# Side-chain replacements in a minibinder against tubulin-specific chaperone A

The target was tubulin-specific chaperone A from Sphaeroforma arctica JP610.

Target sequence: MDSTLKAITIQTGVVKRLTRDMRMYTEEEVAEVKIYDQWKADGVDEYKLRQQANVVEETRAMIPHTKNRLDDQIESLAALLLVPGYEDTEQVKTAKEVLLLAQERADMVTK

Starting binder sequence: NSDLIKEMKEILEVLKDGNPTIKELKKLLNKLITEYIIYSAKKGGKISDDIKKLFNKIVKALQKALKKLEKKEEKKKKKQ

Predicted complex (target, then binder):
């Protein structure tokens, strides 16, 4: 396999993995906030409520860090896709699909 | 589309009227390339010749500005 096609394939996998990680943390944060809101409404013990708030904060902290990594790897993949001569390869077609999903996911996170 | 064209117009303004650093120019170049590739992917690779031409002109202008500033930075280091 051509070295450029190898690099595209590897970088596509990195972007795809980080996109999945971003989705996971976002979904975890939503679920953890729902638990916090329900417990607050139910008048759950203050220390238990504070511990749940800490869980939410830990998950929230992972989102901007993962977004920064994803943004960097999107840029790296885009630079590879600018190299002429590979436009009709399956590797570039797959990379473009992964890139669109990654950018959509990255755009959901406000800085 | 309009987001890509807007970014290209902003870069032209920076090159004309701004005093961008080497770091700022590299950031603009990377952002432009990323946006162009995303735009291409959304359009299934069907980009008008006008957009391709403008993209290539702006990439060349950014690279020229970077080369000029990097050469100026090298001259300052040799005088020290």
């Amino acid at each position: 396999m051509d070295s450029t096609l190898k690099a595209i394939t590897i970088q596509t996998g990195v972007v795809k993995r980080l996109t999945r990680d971003m989705r996971m943390y976002t979904e975890e944060e939503v679920a953890e906030v729902k638990i916090y809101d329900q417990w607050k409404a139910d008048g759950v013990d203050e220390y238990k409520l504070r511990q749940q708030a800490n869980v939410v904060e830990e998950t929230r902290a992972m989102i901007p860090h993962t977004k920064n990594r994803l943004d960097d790897q999107i840029e790296s993949l885009a630079a590879l896709l600018l190299v002429p001569g590979y436009e009709d390869t399956e590797q570039v077609k797959t990379a473009k699909e992964v890139l669109l999903l990654a950018q959509e996911r990255a755009d959901m996170v406000t800085k | 589309n309009s987001d890509l064209i807007k970014e290209m117009k902003e870069i032209l303004e920076v090159l004309k009227d701004g005093n961008p650093t080497i770091k700022e120019l590299k950031k603009l170049l990377n952002k432009l390339i990323t946006e162009y590739i995303i735009y291409s992917a959304k359009k299934g690779g069907k980009i008008s010749d006008d957009i391709k031409k403008l993209f290539n002109k702006i990439v060349k202008a950014l690279q020229k500005a970077l080369k000029k500033l990097e050469k100026k930075e090298e001259k300052k280091k040799k005088k020290q």

All structures and changes in binding were predicted by computer, and none was measured at the bench.

## Ile33Ser, Ala41Asp and Lys42Tyr

In the mutant with Ile33Ser, Ala41Asp and Lys42Tyr, predicted recognition of the target was far poorer than in the starting design, which remained the current lead. On the binder's second helix, Ile33 had rested against target Leu82, Ala41 against target Lys96 and Leu100, and Lys42 against that same Leu100. The mutant could not be placed reliably on the target. A small polar serine and a charged aspartate may have been poor partners for the leucines, though no replacement was tested alone.

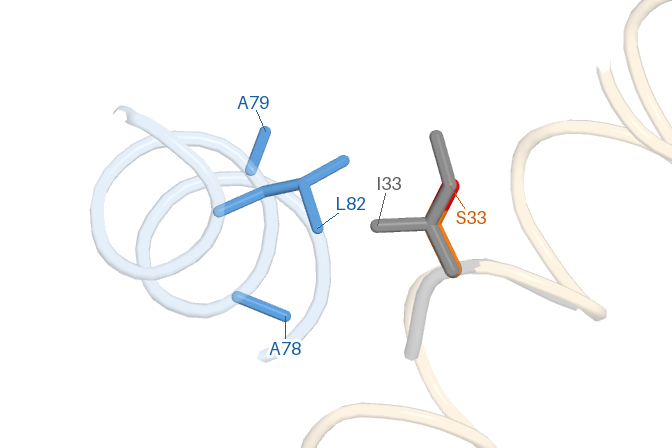
Ile33Ser is overlaid on the earlier pose, with the old side chain in gray, the new one in orange, and target Ala78, Ala79 and Leu82 in blue. The close-ups each come from a single predicted structure, whose polar contacts are dashed; some don't hold up in repeat predictions, and the text doesn't count them.

## Ile33Leu, Ser40Asp and Phe55His

With Ile33Leu, Ser40Asp and Phe55His, the binder was expected to hold the target far more weakly, so the current lead stayed. Binder Ile33 and Phe55, the latter on the third helix, had both met target Leu82, while binder Ser40 had grazed target Lys96. No dependable binding arrangement emerged. Histidine may have been too polar to cover the leucine, and any attraction between aspartate and lysine failed to rescue the combination.

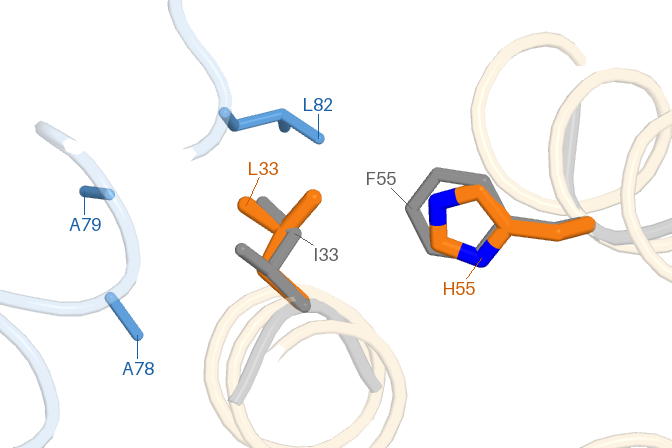
Ile33Leu and Phe55His are overlaid on the earlier pose beside target Ala78, Ala79 and Leu82.

## Ile33Phe, Ile38Gln and Lys42Tyr

Between the current lead and the mutant with Ile33Phe, Ile38Gln and Lys42Tyr, the better predicted binder was the lead, by a wide margin. Binder Ile38 had lain against target Leu99 and Gln103, with Ile33 and Lys42 meeting target Leu82 and Leu100, respectively. The mutant's position was uncertain, and it was dropped. Two new rings may have crowded the second helix's binding face, while glutamine made it more polar.

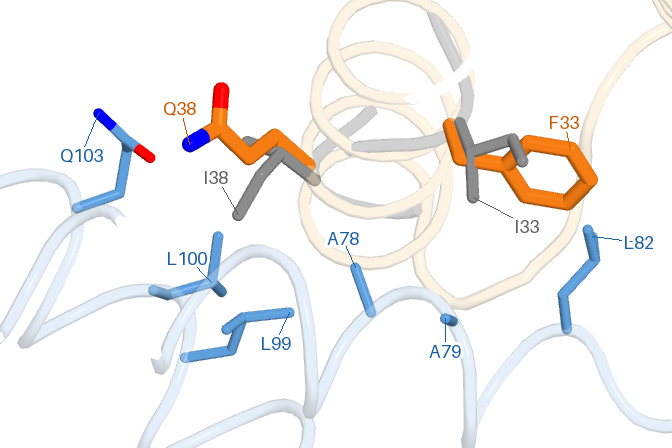
Ile33Phe and Ile38Gln are overlaid on the earlier pose near target Ala78, Leu82, Leu99, Leu100 and Gln103.

## Thr34Val and Ser40Thr

Carrying Thr34Val and Ser40Thr, the mutant was predicted to be a stronger binder than the current lead, and it took over. Binder Thr34 had contacted only target Ala78, whereas Val34 also reached target Ile74 and Glu75. Valine has a methyl where threonine has a hydroxyl, which plausibly suited the nonpolar alanine and isoleucine.

Further along the second helix, Thr40 formed a hydrogen bond to target Lys96, which serine had only brushed. Binder Ile33 also gained contact with target Ala78. Either replacement, or both, could have produced the improvement.

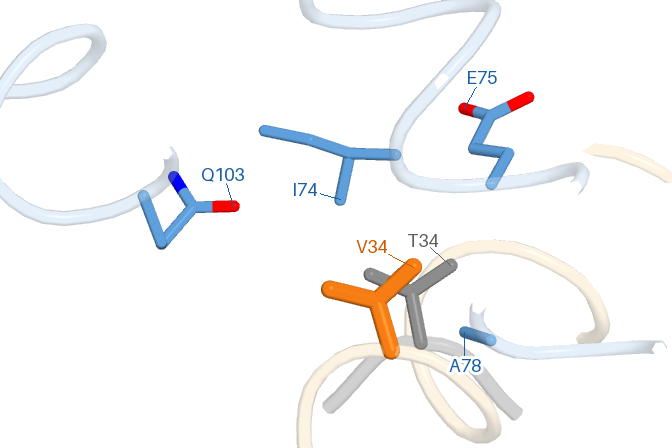
Thr34Val is shown with target Ile74, Glu75, Ala78 and Gln103.

## Asn1Glu, Ile38Leu and Asn56Tyr

When binding was computed for Asn1Glu, Ile38Leu and Asn56Tyr, the result was a gain over the current lead, and all three were kept. Binder Leu38 met target Leu99, Leu100 and Gln103, as isoleucine had in the preceding lead. On the third helix, Tyr56 lightly touched target Leu82, where asparagine had made no lasting contact. The binder's first residue stayed off the interface. Leucine's different branching or tyrosine's reach may have helped, but the contacts did not settle the cause.

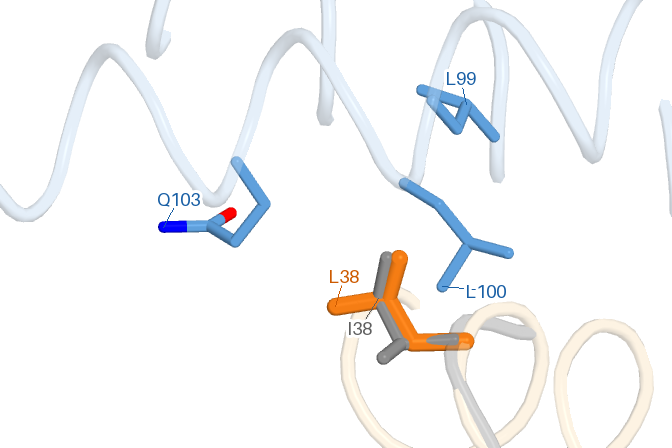
Ile38Leu is shown with target Leu99, Leu100 and Gln103.

## Lys42Arg, Ile47Val and Val59Lys

The mutant with Lys42Arg, Ile47Val and Val59Lys was expected to bind more avidly than the current lead, and it became the new lead. Binder Arg42 kept lysine's contact with target Leu100, and loop position 47 remained out of contact. On the third helix, Lys59 reached target Leu82, which valine had not. Lysine's long hydrocarbon stem can lie against a leucine while its charged tip stays in water, a possible but unisolated source of the gain.

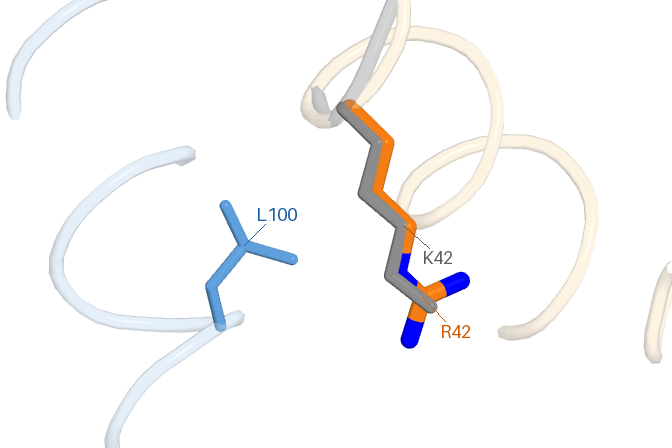
Lys42Arg is shown beside target Leu100.

## Ile33Val, Thr40Ser and Arg42Lys

In the mutant with Ile33Val, Thr40Ser and Arg42Lys, modelled recognition was about equal to that of the current lead, which was retained. Binder Val33 still met target Ala78 and Leu82, Ser40 hydrogen-bonded to target Lys96, and Lys42 lay against target Leu100. Two of these replacements undid earlier ones, suggesting that neither threonine at 40 nor arginine at 42 had been essential to the earlier gains.

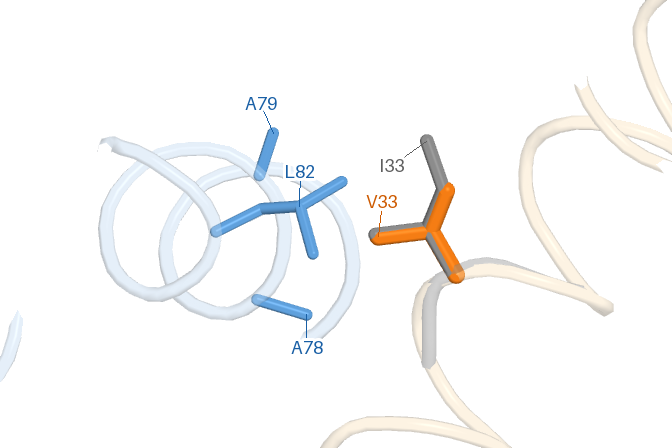
Ile33Val is shown with target Ala78, Ala79 and Leu82.

## Phe55Gln and Lys59Arg

Adopting Phe55Gln and Lys59Arg was predicted to loosen the hold on the target, so the current lead stood. Both third-helix positions had touched target Leu82. Arg59 preserved its contact, but Gln55 no longer engaged the target. Losing the hydrophobic ring therefore seemed the likelier cause, although arginine could have contributed.

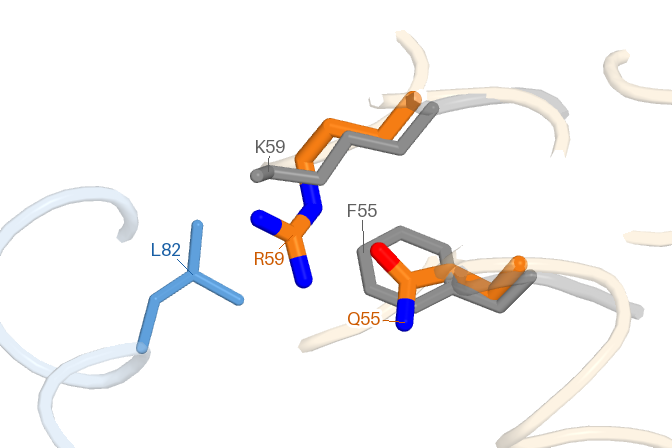
Phe55Gln and Lys59Arg are shown with target Leu82.

## Val34Ile, Thr40Val and Ala41Ser

Of the current lead and the mutant with Val34Ile, Thr40Val and Ala41Ser, the lead was by far the better computed binder, and it stayed. Binder Val34 had fitted against target Ile74, Glu75 and Ala78, Thr40 had hydrogen-bonded to target Lys96, and Ala41 had sat against target Lys96 and Leu100. The mutant gave no trustworthy complex. Valine at 40 lacked the hydroxyl for that bond, and added bulk at 34 or polarity at 41 may also have hurt.

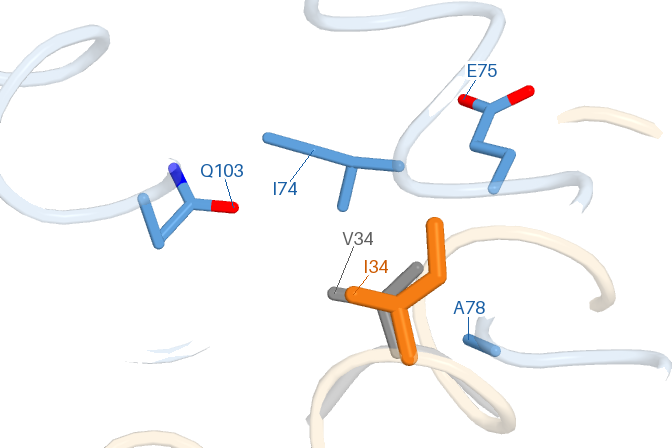
Val34Ile is overlaid on the earlier pose with target Ile74, Glu75, Ala78 and Gln103.

## Ile33Met and Phe55Tyr

Carrying Ile33Met and Phe55Tyr, the mutant was a far weaker predicted binder than the current lead and was discarded. Binder Ile33 had covered target Ala78 and Leu82, with binder Phe55 sharing the leucine, but the new side chains could not be located with confidence. Methionine is longer and more flexible than isoleucine, and tyrosine adds a hydroxyl. That such conservative replacements cost so much suggested a close fit around this leucine.

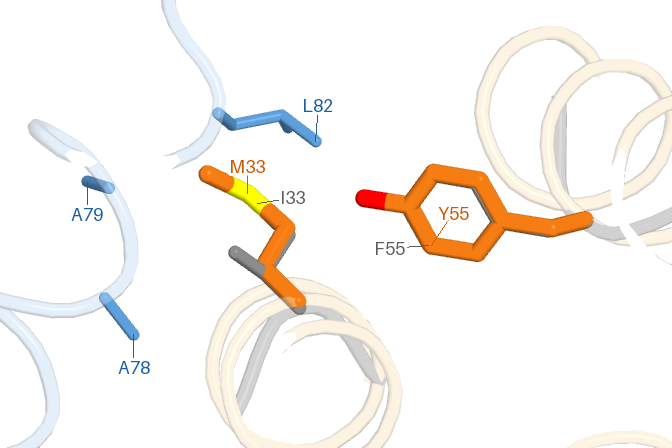
Ile33Met and Phe55Tyr are overlaid on the earlier pose near target Ala78, Ala79 and Leu82.

## Lys6Arg and Ile22Ala

For Lys6Arg and Ile22Ala, computed binding came out roughly level with the current lead, and neither replacement was kept. Binder position 6, on the first helix, and position 22, on the second, made no persistent contact with the target before or after, consistent with the neutral result.

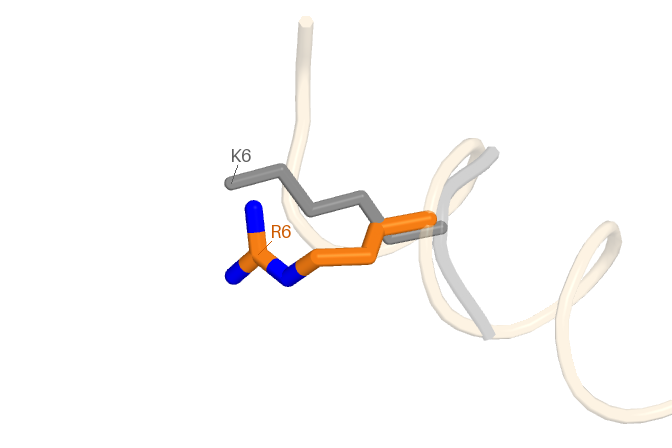
Lys6Arg is shown with no target residue near enough to be drawn.

## Ala41Val and Lys59Ser

The mutant with Ala41Val and Lys59Ser was expected to bind less avidly than the current lead and was set aside. Binder Val41 kept alanine's contact with target Lys96 but lost target Leu100, and the short Ser59 did not reach target Leu82. Binder Thr40 also lost its hydrogen bond to target Lys96, while binder Ile37 gained contact with target Leu99. The bulkier valine may have nudged the second helix, so that a larger side chain fitted less well.

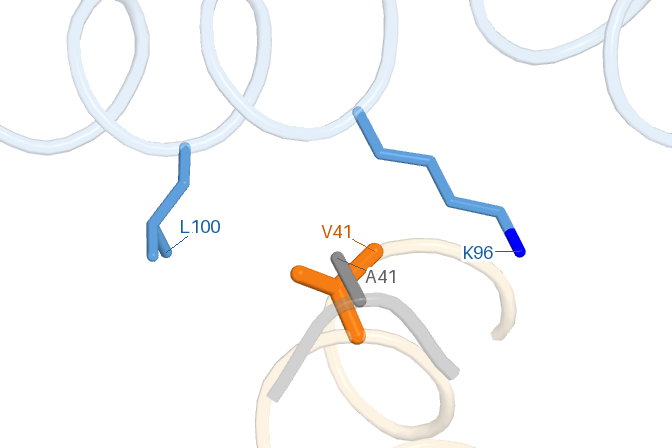
Ala41Val is shown with target Lys96 and Leu100.

## Asn30Asp, Arg42Tyr and Lys59Arg

In the mutant with Asn30Asp, Arg42Tyr and Lys59Arg, predicted recognition fell far below that of the current lead, which was kept. Binder Asn30, on the second helix, had touched target Glu75, while Arg42 and Lys59 had met target Leu100 and Leu82, respectively. No reliable placement was found. Aspartate may have been repelled by the glutamate. Tyrosine at 42 was also suspect, having now appeared in three large losses, though never alone.

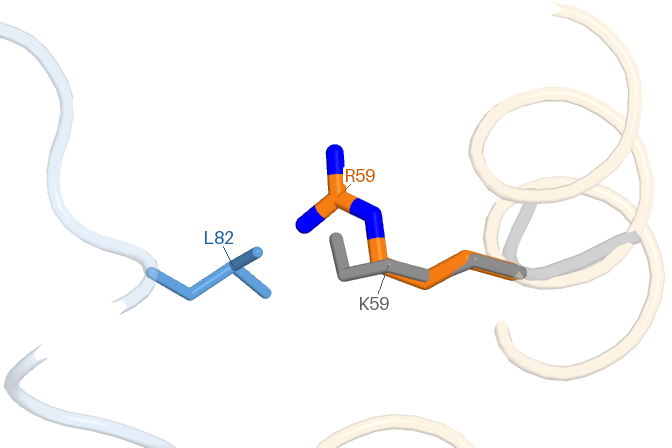
Lys59Arg is overlaid on the earlier pose beside target Leu82.

## Asn30Met, Val34Thr and Tyr36His

With Asn30Met, Val34Thr and Tyr36His, the target was predicted to be held far more weakly, leaving the current lead in place. Binder Asn30 had met target Glu75, Val34 had spanned target Ile74, Glu75 and Ala78, and Tyr36 had leaned on target Leu82. The mutant's contacts were too uncertain to read. Threonine and histidine plausibly weakened nonpolar packing, while methionine's part remained unclear.

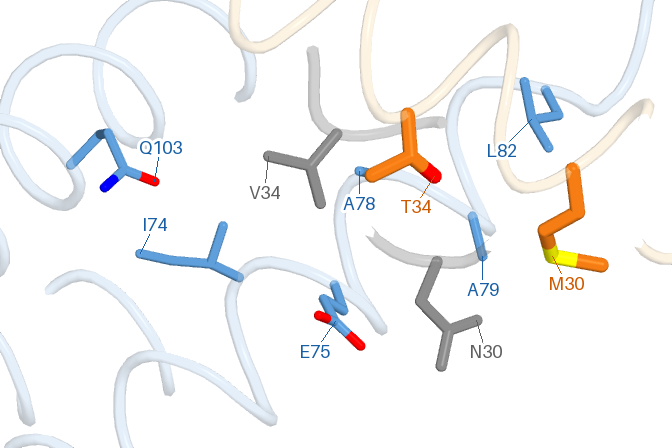
Asn30Met and Val34Thr are shown near target Ile74, Glu75, Ala78 and Leu82.

## Ile33Thr and Tyr36Asn

Between the current lead and the mutant with Ile33Thr and Tyr36Asn, the predictions strongly favored the lead, which stayed. The mutant sat differently on the target: binder residue 33 left target Ala78 and Leu82 for target Leu100 and Gln103, and binder Asn36 lost tyrosine's contact with target Leu82 without finding another. Making both side chains more polar probably removed packing that had anchored the original arrangement.

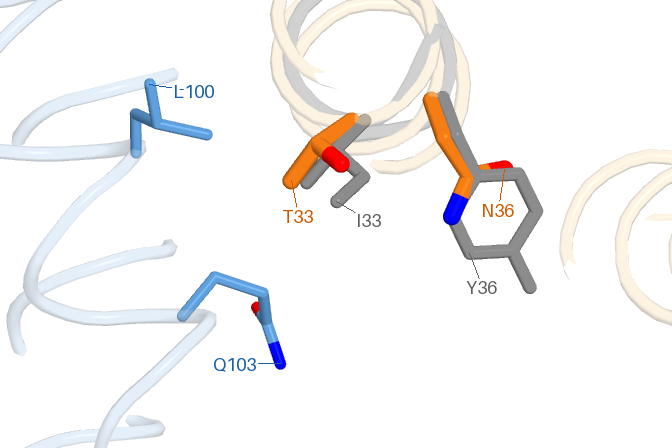
Ile33Thr and Tyr36Asn are shown with target Leu100 and Gln103, with the old binder overlaid on the new pose.

## Ile37Val and Lys53Glu

Carrying Ile37Val and Lys53Glu, the mutant was predicted to bind much like the current lead and was not adopted. Binder Val37 preserved isoleucine's contacts with target Ala78, Leu81 and Leu82, and third-helix position 53 stayed off the interface with either charge. Binder Lys59 lost its contact with target Leu82, suggesting that this contact was dispensable here.

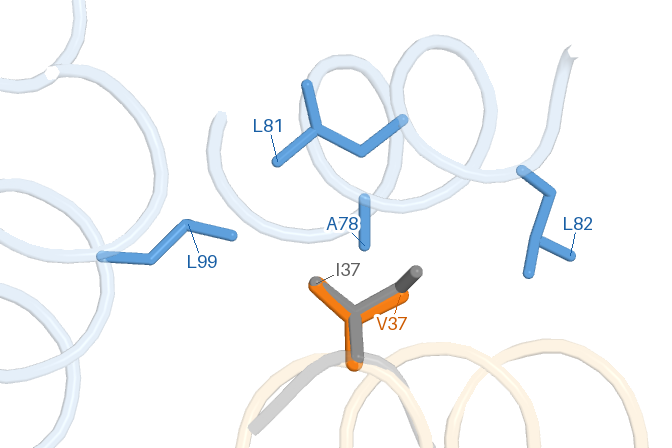
Ile37Val is shown with target Ala78, Leu81, Leu82 and Leu99.

## The final design and what the target favored

The best design carried Asn1Glu, Thr34Val, Ile38Leu, Ser40Thr, Lys42Arg, Ile47Val, Asn56Tyr and Val59Lys. Its predicted binding was far better than that of the start, and its interface was modelled with confidence.

Final binder sequence: ESDLIKEMKEILEVLKDGNPTIKELKKLLNKLIVEYILYTARKGGKVSDDIKKLFYKIKKALQKALKKLEKKEEKKKKKQ

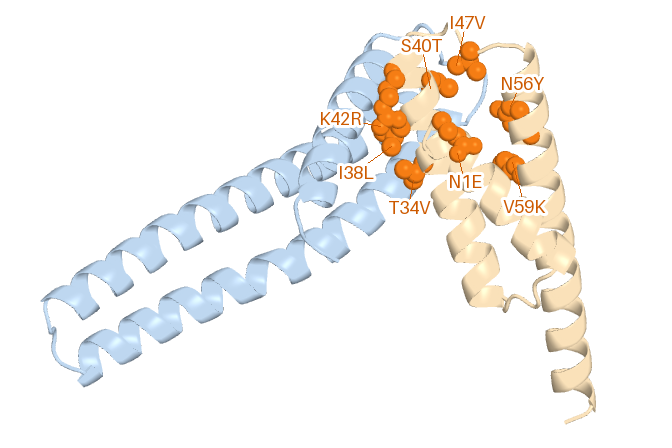
The final complex is shown with the target in pale blue, the binder in pale orange, and side chains that differ from the start as orange spheres.

The predictions favored a largely nonpolar face on the binder's second helix, supported by the third. Target Leu82 was the focus, surrounded by binder Ile33, Tyr36, Ile37, Phe55 and Lys59. Isoleucine or valine served at binder positions 33 and 37, and the original aromatic rings were preferred at 36 and 55. Nearby, binder Val34 suited target Ile74 and Ala78, with neutral binder Asn30 beside target Glu75.

Facing target Lys96, Leu99, Leu100 and Gln103, the favored binder had leucine at 38, a hydroxyl from serine or threonine at 40, a small alanine at 41, and a long lysine or arginine at 42.

Because replacements always came in groups, the warnings about individual residues remained inferences. The predictions disfavored combinations with polar or differently shaped side chains at binder position 33, more polar ones at 36 or 55, aspartate at 30, loss of the hydroxyl at 40, anything larger than alanine at 41, or tyrosine at 42.